# Shaping a nanobody against a Micrococcales restriction endonuclease

The target is a restriction endonuclease from Micrococcales: MPPNHYRAGADFEREVRAHLIRHGYEVIRSAGSKTKVDLLAFKTGQVLVIQCKRNGSLPPAERVEVRRIAALIPTALPLLAARPGITFNMLTGDGPHDRTPWAPDPKETP

The starting nanobody, numbered sequentially along its chain, is: QVQLQESGGGLVQAGSSLRLACAATGSNLLILRGGWYRQAPGKQRGMVAIINFLGTAEYADSVKGRFTISRDNAKNTVYLQMNSLKPEDTATYYCHALILVGIGTPSSQRSYWGQGTQVTVSS

Co-folded model of the target and the binder:
Amino acid sequence: MPPNHYRAGADFEREVRAHLIRHGYEVIRSAGSKTKVDLLAFKTGQVLVIQCKRNGSLPPAERVEVRRIAALIPTALPLLAARPGITFNMLTGDGPHDRTPWAPDPKETP
Amino acid sequence: QVQLQESGGGLVQAGSSLRLACAATGSNLLILRGGWYRQAPGKQRGMVAIINFLGTAEYADSVKGRFTISRDNAKNTVYLQMNSLKPEDTATYYCHALILVGIGTPSSQRSYWGQGTQVTVSS
Repeated sequence: MPPNHYRAGADFEREVRAHLIRHGYEVIRSAGSKTKVDLLAFKTGQVLVIQCKRNGSLPPAERVEVRRIAALIPTALPLLAARPGITFNMLTGDGPHDRTPWAPDPKETP
Repeated sequence: QVQLQESGGGLVQAGSSLRLACAATGSNLLILRGGWYRQAPGKQRGMVAIINFLGTAEYADSVKGRFTISRDNAKNTVYLQMNSLKPEDTATYYCHALILVGIGTPSSQRSYWGQGTQVTVSS
């Protein structure tokens, strides 16, 4: 019997990765089951430190950790990726409402 | 339109303190990174201090321990507290800010410079 919740979480992370690649980022996805950050994405002059939670609910310790890691790199943004579709928010503080909507630039048409 | 207003410069004696302020005016803005740069006659403009929205600060070696950068997000203002001023600190000080207006995207971030404020430290 497949573990649907496990697969759905990993599938979301892969979907977010593919999305950012289409928007011009190099993306590294964390390996293993216990990582501090799900995705690291970057392009010239920009670094994104990303935690993925489909339901948009990021525990306080994880909010603090994503922000701490992003703070190590002056150009990095701490992001939460969530449903519906793929939405991003910058974590502008440690509180659950300290969020500012963020999006990658529109991709260029072929 | 977003504008940066600098204040707090002046003529002081060595050993004195000054506090520079850089206020960003505009609606729905977030200063992602703010900072101070300085330029003395005949020299290139150099970084003095920068601070990002997470509170991470970086300083030029020549000012570490004497200058402190801080920010007030509610007022969209970045401050530079300059203590133990030396004649070598004499320069025009420029505020720089990387600012988001509205929904953040890489293309919506814009760089702004202030017009400069003079700091003169006499011996």

All structures and binding outcomes here are computed predictions, not laboratory measurements.

## The CDR3 and CDR2 loops

The first variant carries I103E, at a CDR3 isoleucine that rests on target P101. The mutation is predicted to weaken binding, so the starting design remains the incumbent, the best so far. The variant cannot be placed reliably, perhaps because a charge suits the nonpolar proline ring poorly.

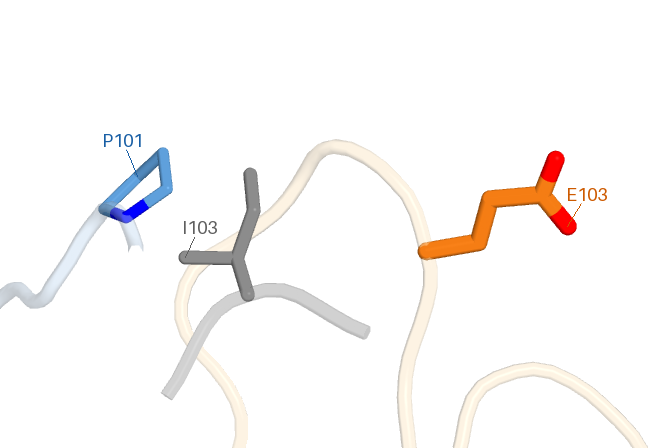
I103E is overlaid on the earlier pose beside target P101, with the old side chain gray, the new one orange and the target blue. Throughout, dashed lines are the polar contacts of just the one model drawn; some don't hold up in repeat predictions, and the text doesn't count them.

F53T replaces a CDR2 ring that lies against target L77, P78 and T92. The modelled interaction gets much weaker, and no dependable pose emerges. Threonine is probably too small and polar to cover this largely hydrophobic patch.

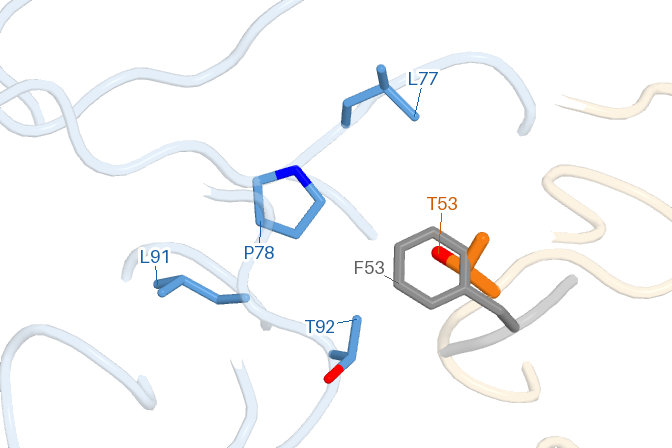
F53T is shown with target L77, P78, L91 and T92.

The next variant pairs E58F in CDR2 with S108P in CDR3, where neither old residue touches the target consistently. Predicted binding strengthens, and both mutations enter the incumbent. The pose shifts, with F58 meeting target P74 and P108 grazing target A103 through P106. In CDR1, L32 now reaches target L77 and M90, and R33 hydrogen-bonds to the backbone of target G45. Meanwhile, binder L100 leaves target M90, and binder I103 and G104 lose their hold on target P101. Added hydrophobic contact may explain the gain, but neither mutation can be credited alone.

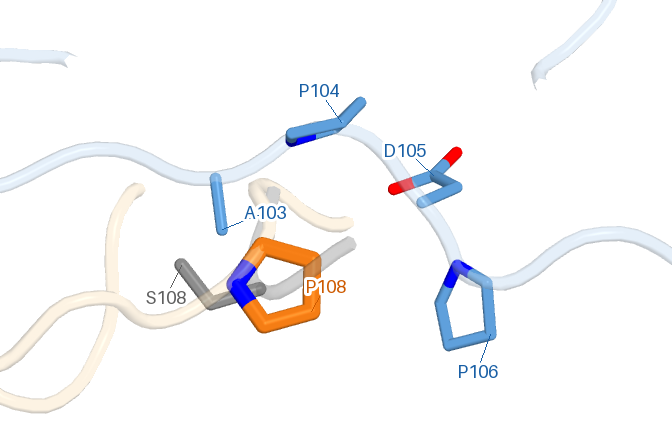
S108P is shown by target A103, P104, D105 and P106, with the old binder overlaid on the new pose.

## Around target T100, P74 and G45

L30D alters a CDR1 leucine that only brushes target M90. Modelled binding weakens. The aspartate hydrogen-bonds to target T100, and binder S107 gains a backbone bond to target A103. However, binder G104 loses its own bond to T100, and binder L54 comes off target P78. The new bonds apparently do not repay these losses.

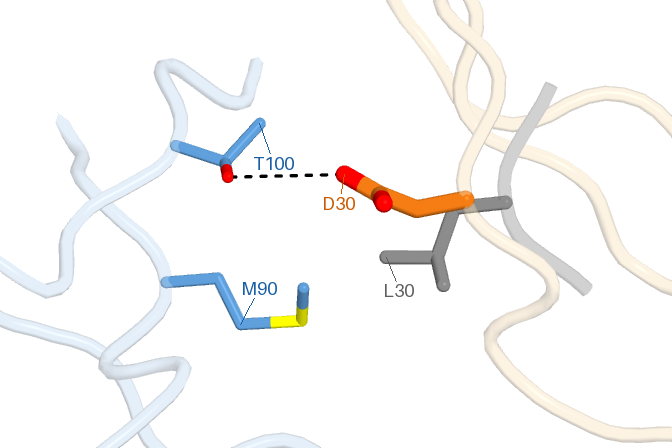
L30D appears with target M90 and T100.

N52H and T56M come together in CDR2. Both old residues touch target P74 and hydrogen-bond to the target backbone, N52 at P74 and T56 at A71. The pair is predicted to weaken binding. H52 stays on P74 and bonds to the backbone of target A76, while M56 touches A71 without a hydrogen bond. Binder R33 also loses its bond to target G45. Removing the threonine hydroxyl is a plausible cost, though the two effects cannot be separated.

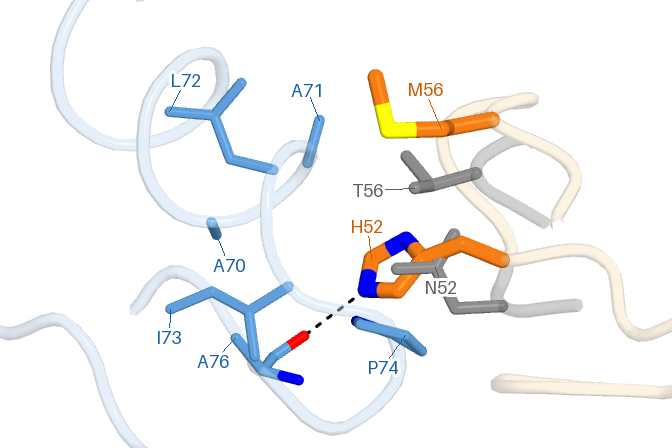
N52H and T56M are drawn with target A70 through P74 and A76.

I103P changes a CDR3 residue that now just skims target T100. The modelled interaction gets weaker. Proline lightly touches target T100 and P101, and neighboring binder G104 loses its backbone bond to T100. The ring may restrict the loop unfavorably.

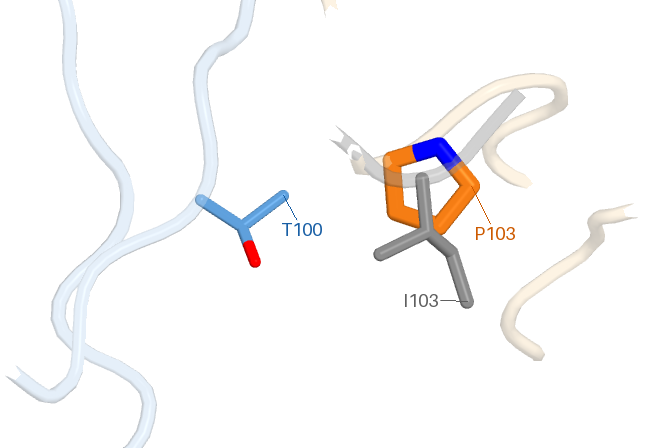
I103P is shown beside target T100.

L98N replaces a CDR3 leucine with no lasting target contact. It is predicted to strengthen binding and joins the incumbent. N98 itself only grazes target G45, but binder F58 gains target L72, binder L100 returns to target M90, and binder S107 pairs backbones with target A103. Hydrogen bonds are lost from binder G104 to target T100 and from binder Q109 to target Q46 and W102. The benefit seems indirect, perhaps a resettling of the loop.

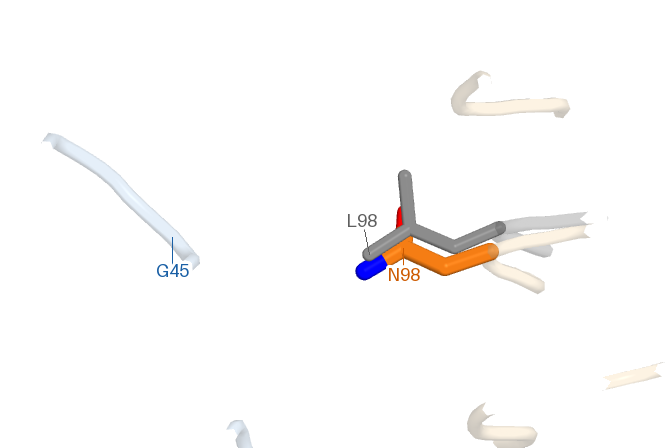
L98N appears next to target G45.

## The target helix and neighboring strands

L54W enlarges a CDR2 residue that sits against target R67, A70 and A71 in the helix, and target P78 beside it. Predicted binding weakens. Tryptophan keeps P78 but trades the helix for target M90, while binder N52 loses its bonds to the backbone of target A71 and I73 and its contact with P74. The indole is probably too bulky for the leucine's place.

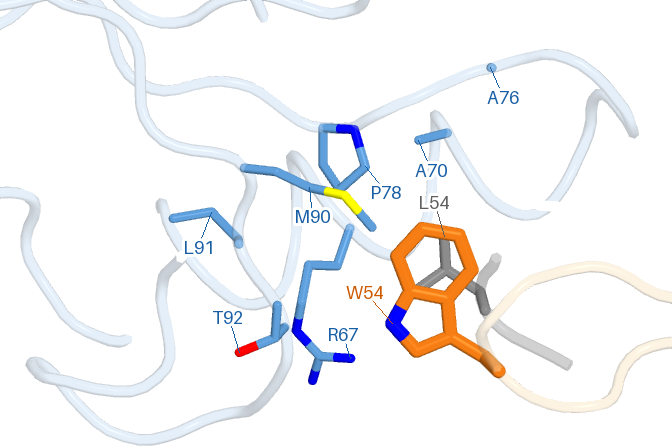
L54W is shown among target residues including R67, A70, P78 and M90.

In CDR3, L100N and P106M replace residues that lean on target M90 and P101, respectively. The modelled interaction becomes far weaker, with no trustworthy placement of the binder. Lost hydrophobic contact, a looser loop or both could be responsible.

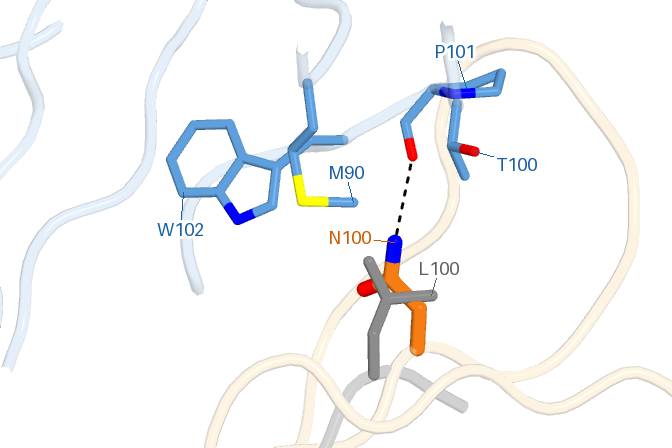
L100N is drawn with target M90, T100, P101 and W102.

F58Y adds a hydroxyl to the CDR2 ring covering target L72, I73 and P74. This is predicted to weaken binding. Tyrosine keeps P74 and bonds to the backbone of L72, but no longer packs against L72 or I73. Binder T56 gains contact with target A71, while binder N52 loses its bond there and binder F53 leaves target L77 and T92. Accommodating the hydroxyl may pull CDR2 out of position.

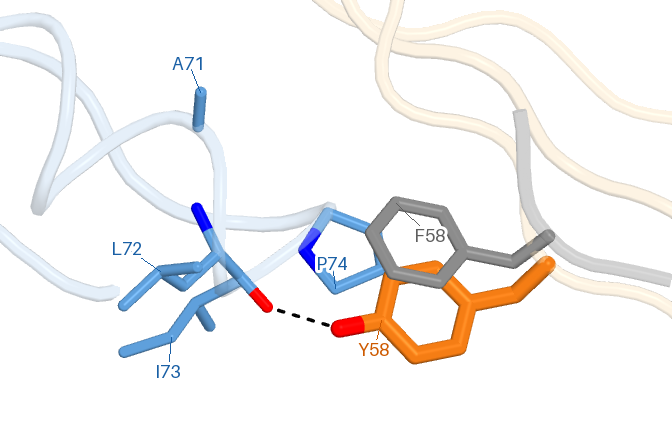
F58Y appears with target A71, L72, I73 and P74.

## CDR3 beside target T100 and P101

I103L rearranges the branching of a side chain at the edge of target T100. Predicted binding is essentially unchanged, and the incumbent keeps isoleucine. Leucine makes the same glancing contact, although binder L100 slips off target M90. Since glutamate and proline fare worse, this position seems to prefer an open-chain hydrophobic residue.

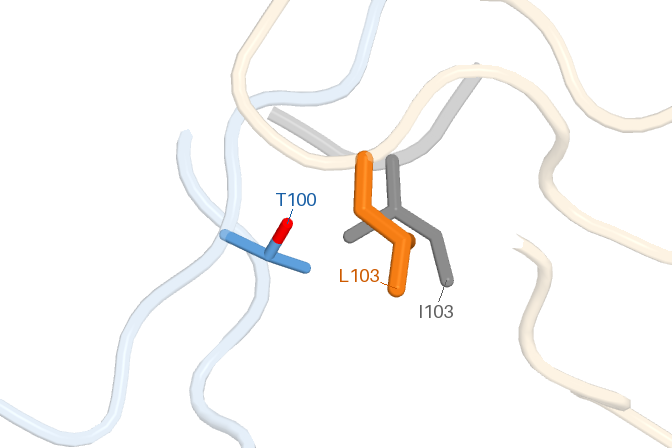
I103L is shown beside target T100.

G104A adds a methyl group where the binder lightly touches target T100 and P101. The modelled interaction weakens. Alanine brushes only P101, binder L100 loses target M90, and binder S107 loses its backbone bond to target A103. Glycine may allow a loop shape that alanine resists.

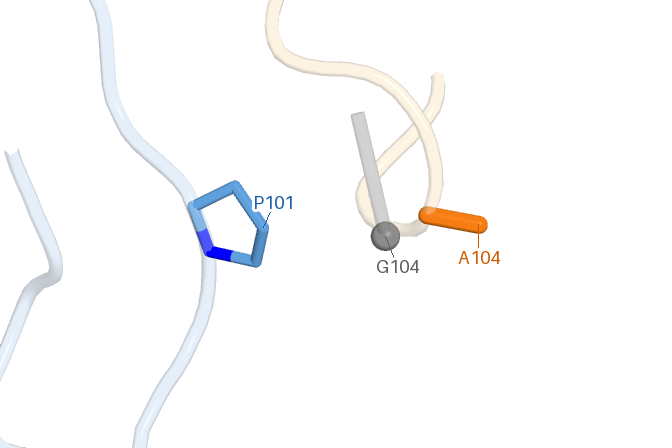
G104A is drawn next to target P101.

## CDR1 and CDR2 on the target surface

One variant combines L32I and F53N. Both old residues contact target L77 and M90, and F53 also covers target P78 and T92. Predicted binding weakens sharply, leaving no reliable pose. The earlier threonine result makes loss of the ring the likelier cause, but L32I is not tested alone.

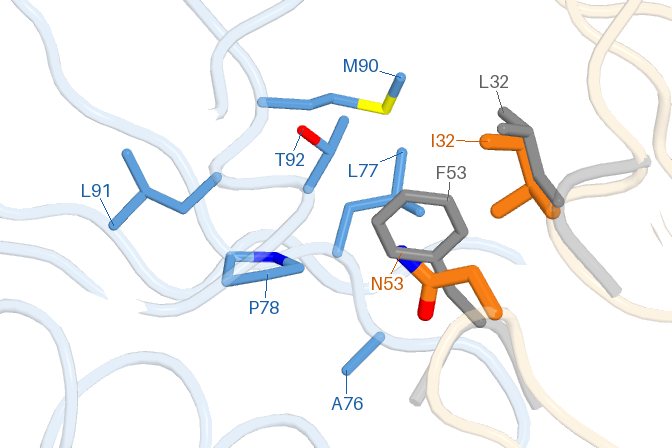
L32I and F53N are overlaid on the earlier pose near target L77, P78, M90 and T92.

F53G removes that side chain from target L77, P78, M90 and T92 altogether. The modelled interaction gets far weaker, and the binder again has no convincing position. Together, the substitutions here suggest that the patch needs a large hydrophobic partner.

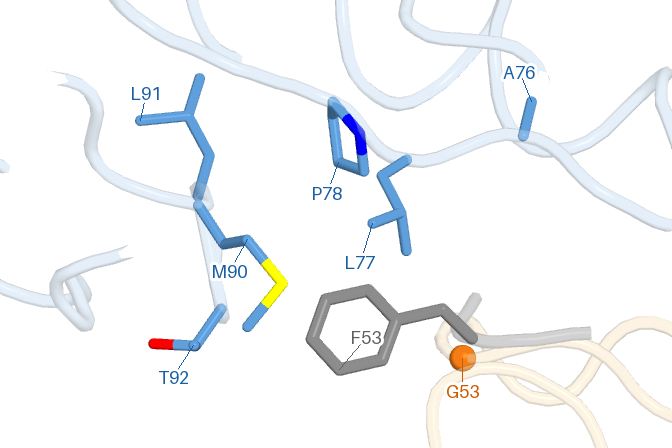
F53G is overlaid on the earlier pose by target L77, P78, M90 and T92.

L54F puts a ring in place of the leucine on target R67, A70, A71 and P78. Modelled binding stays about level, so leucine remains. Phenylalanine keeps those contacts, though binder N52 loses its bond to target I73 and binder F53 loses target L77 and P78. A single ring seems to fit better than tryptophan, without any net advantage over leucine.

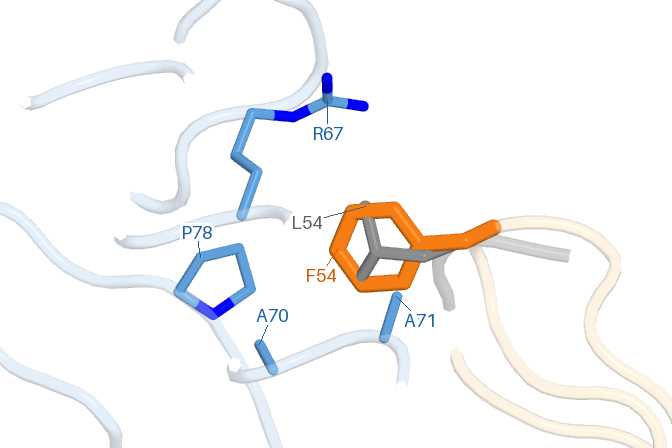
L54F appears with target R67, A70, A71 and P78.

R33Y replaces a CDR1 arginine that, in the incumbent, rests on target T75. The mutation is predicted to strengthen binding greatly and is kept. Tyrosine lies against target G45 and T75 and hydrogen-bonds to the G45 backbone. Binder N52 gains a bond to the backbone of target A70, and binder Q109 regains its bond to target Q46. The rigid ring probably supplies packing and a well-placed hydroxyl at once, helping the other loops settle.

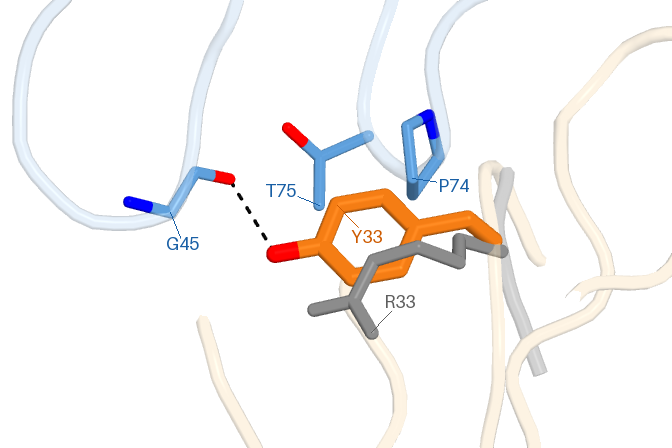
R33Y is shown with target G45, P74 and T75.

## The whole interface

The best design carries R33Y, E58F, L98N and S108P, and is predicted to bind far more strongly than the start, with a confidently modelled interface: QVQLQESGGGLVQAGSSLRLACAATGSNLLILYGGWYRQAPGKQRGMVAIINFLGTAFYADSVKGRFTISRDNAKNTVYLQMNSLKPEDTATYYCHANILVGIGTPSPQRSYWGQGTQVTVSS

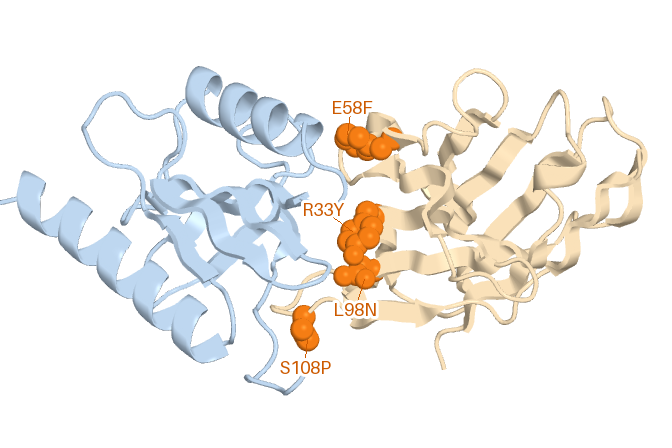
The final complex has the target in pale blue and the binder in pale orange, with mutated side chains as orange spheres.

The predictions favor a hydrophobic center built on CDR2. Binder F53 covers target L77, P78, M90 and T92, with binder L32 and L100 sharing M90. Leucine or phenylalanine at binder position 54 suits the helix, and phenylalanine at 58 suits target L72 through P74. Around this center, the models favor hydrogen bonds to the target backbone from the short polar side chains of binder N52 and T56, and from tyrosine at 33.

In CDR3, they favor asparagine over leucine at 98, isoleucine or leucine at 103, and glycine at 104. Further along, binder P106 rests on target P101, binder S107 and Q109 bond to target A103 and Q46, and binder P108 and R110 meet target D105, the arginine through a salt bridge.

The predictions argue most strongly against small or polar residues at binder position 53, and against combining L100N with P106M. They also disfavor tryptophan at 54, glutamate or proline at 103, and N52H with T56M. Aspartate at 30 and tyrosine at 58 add a general caution: a new hydrogen bond can accompany weaker predicted binding when existing packing is lost.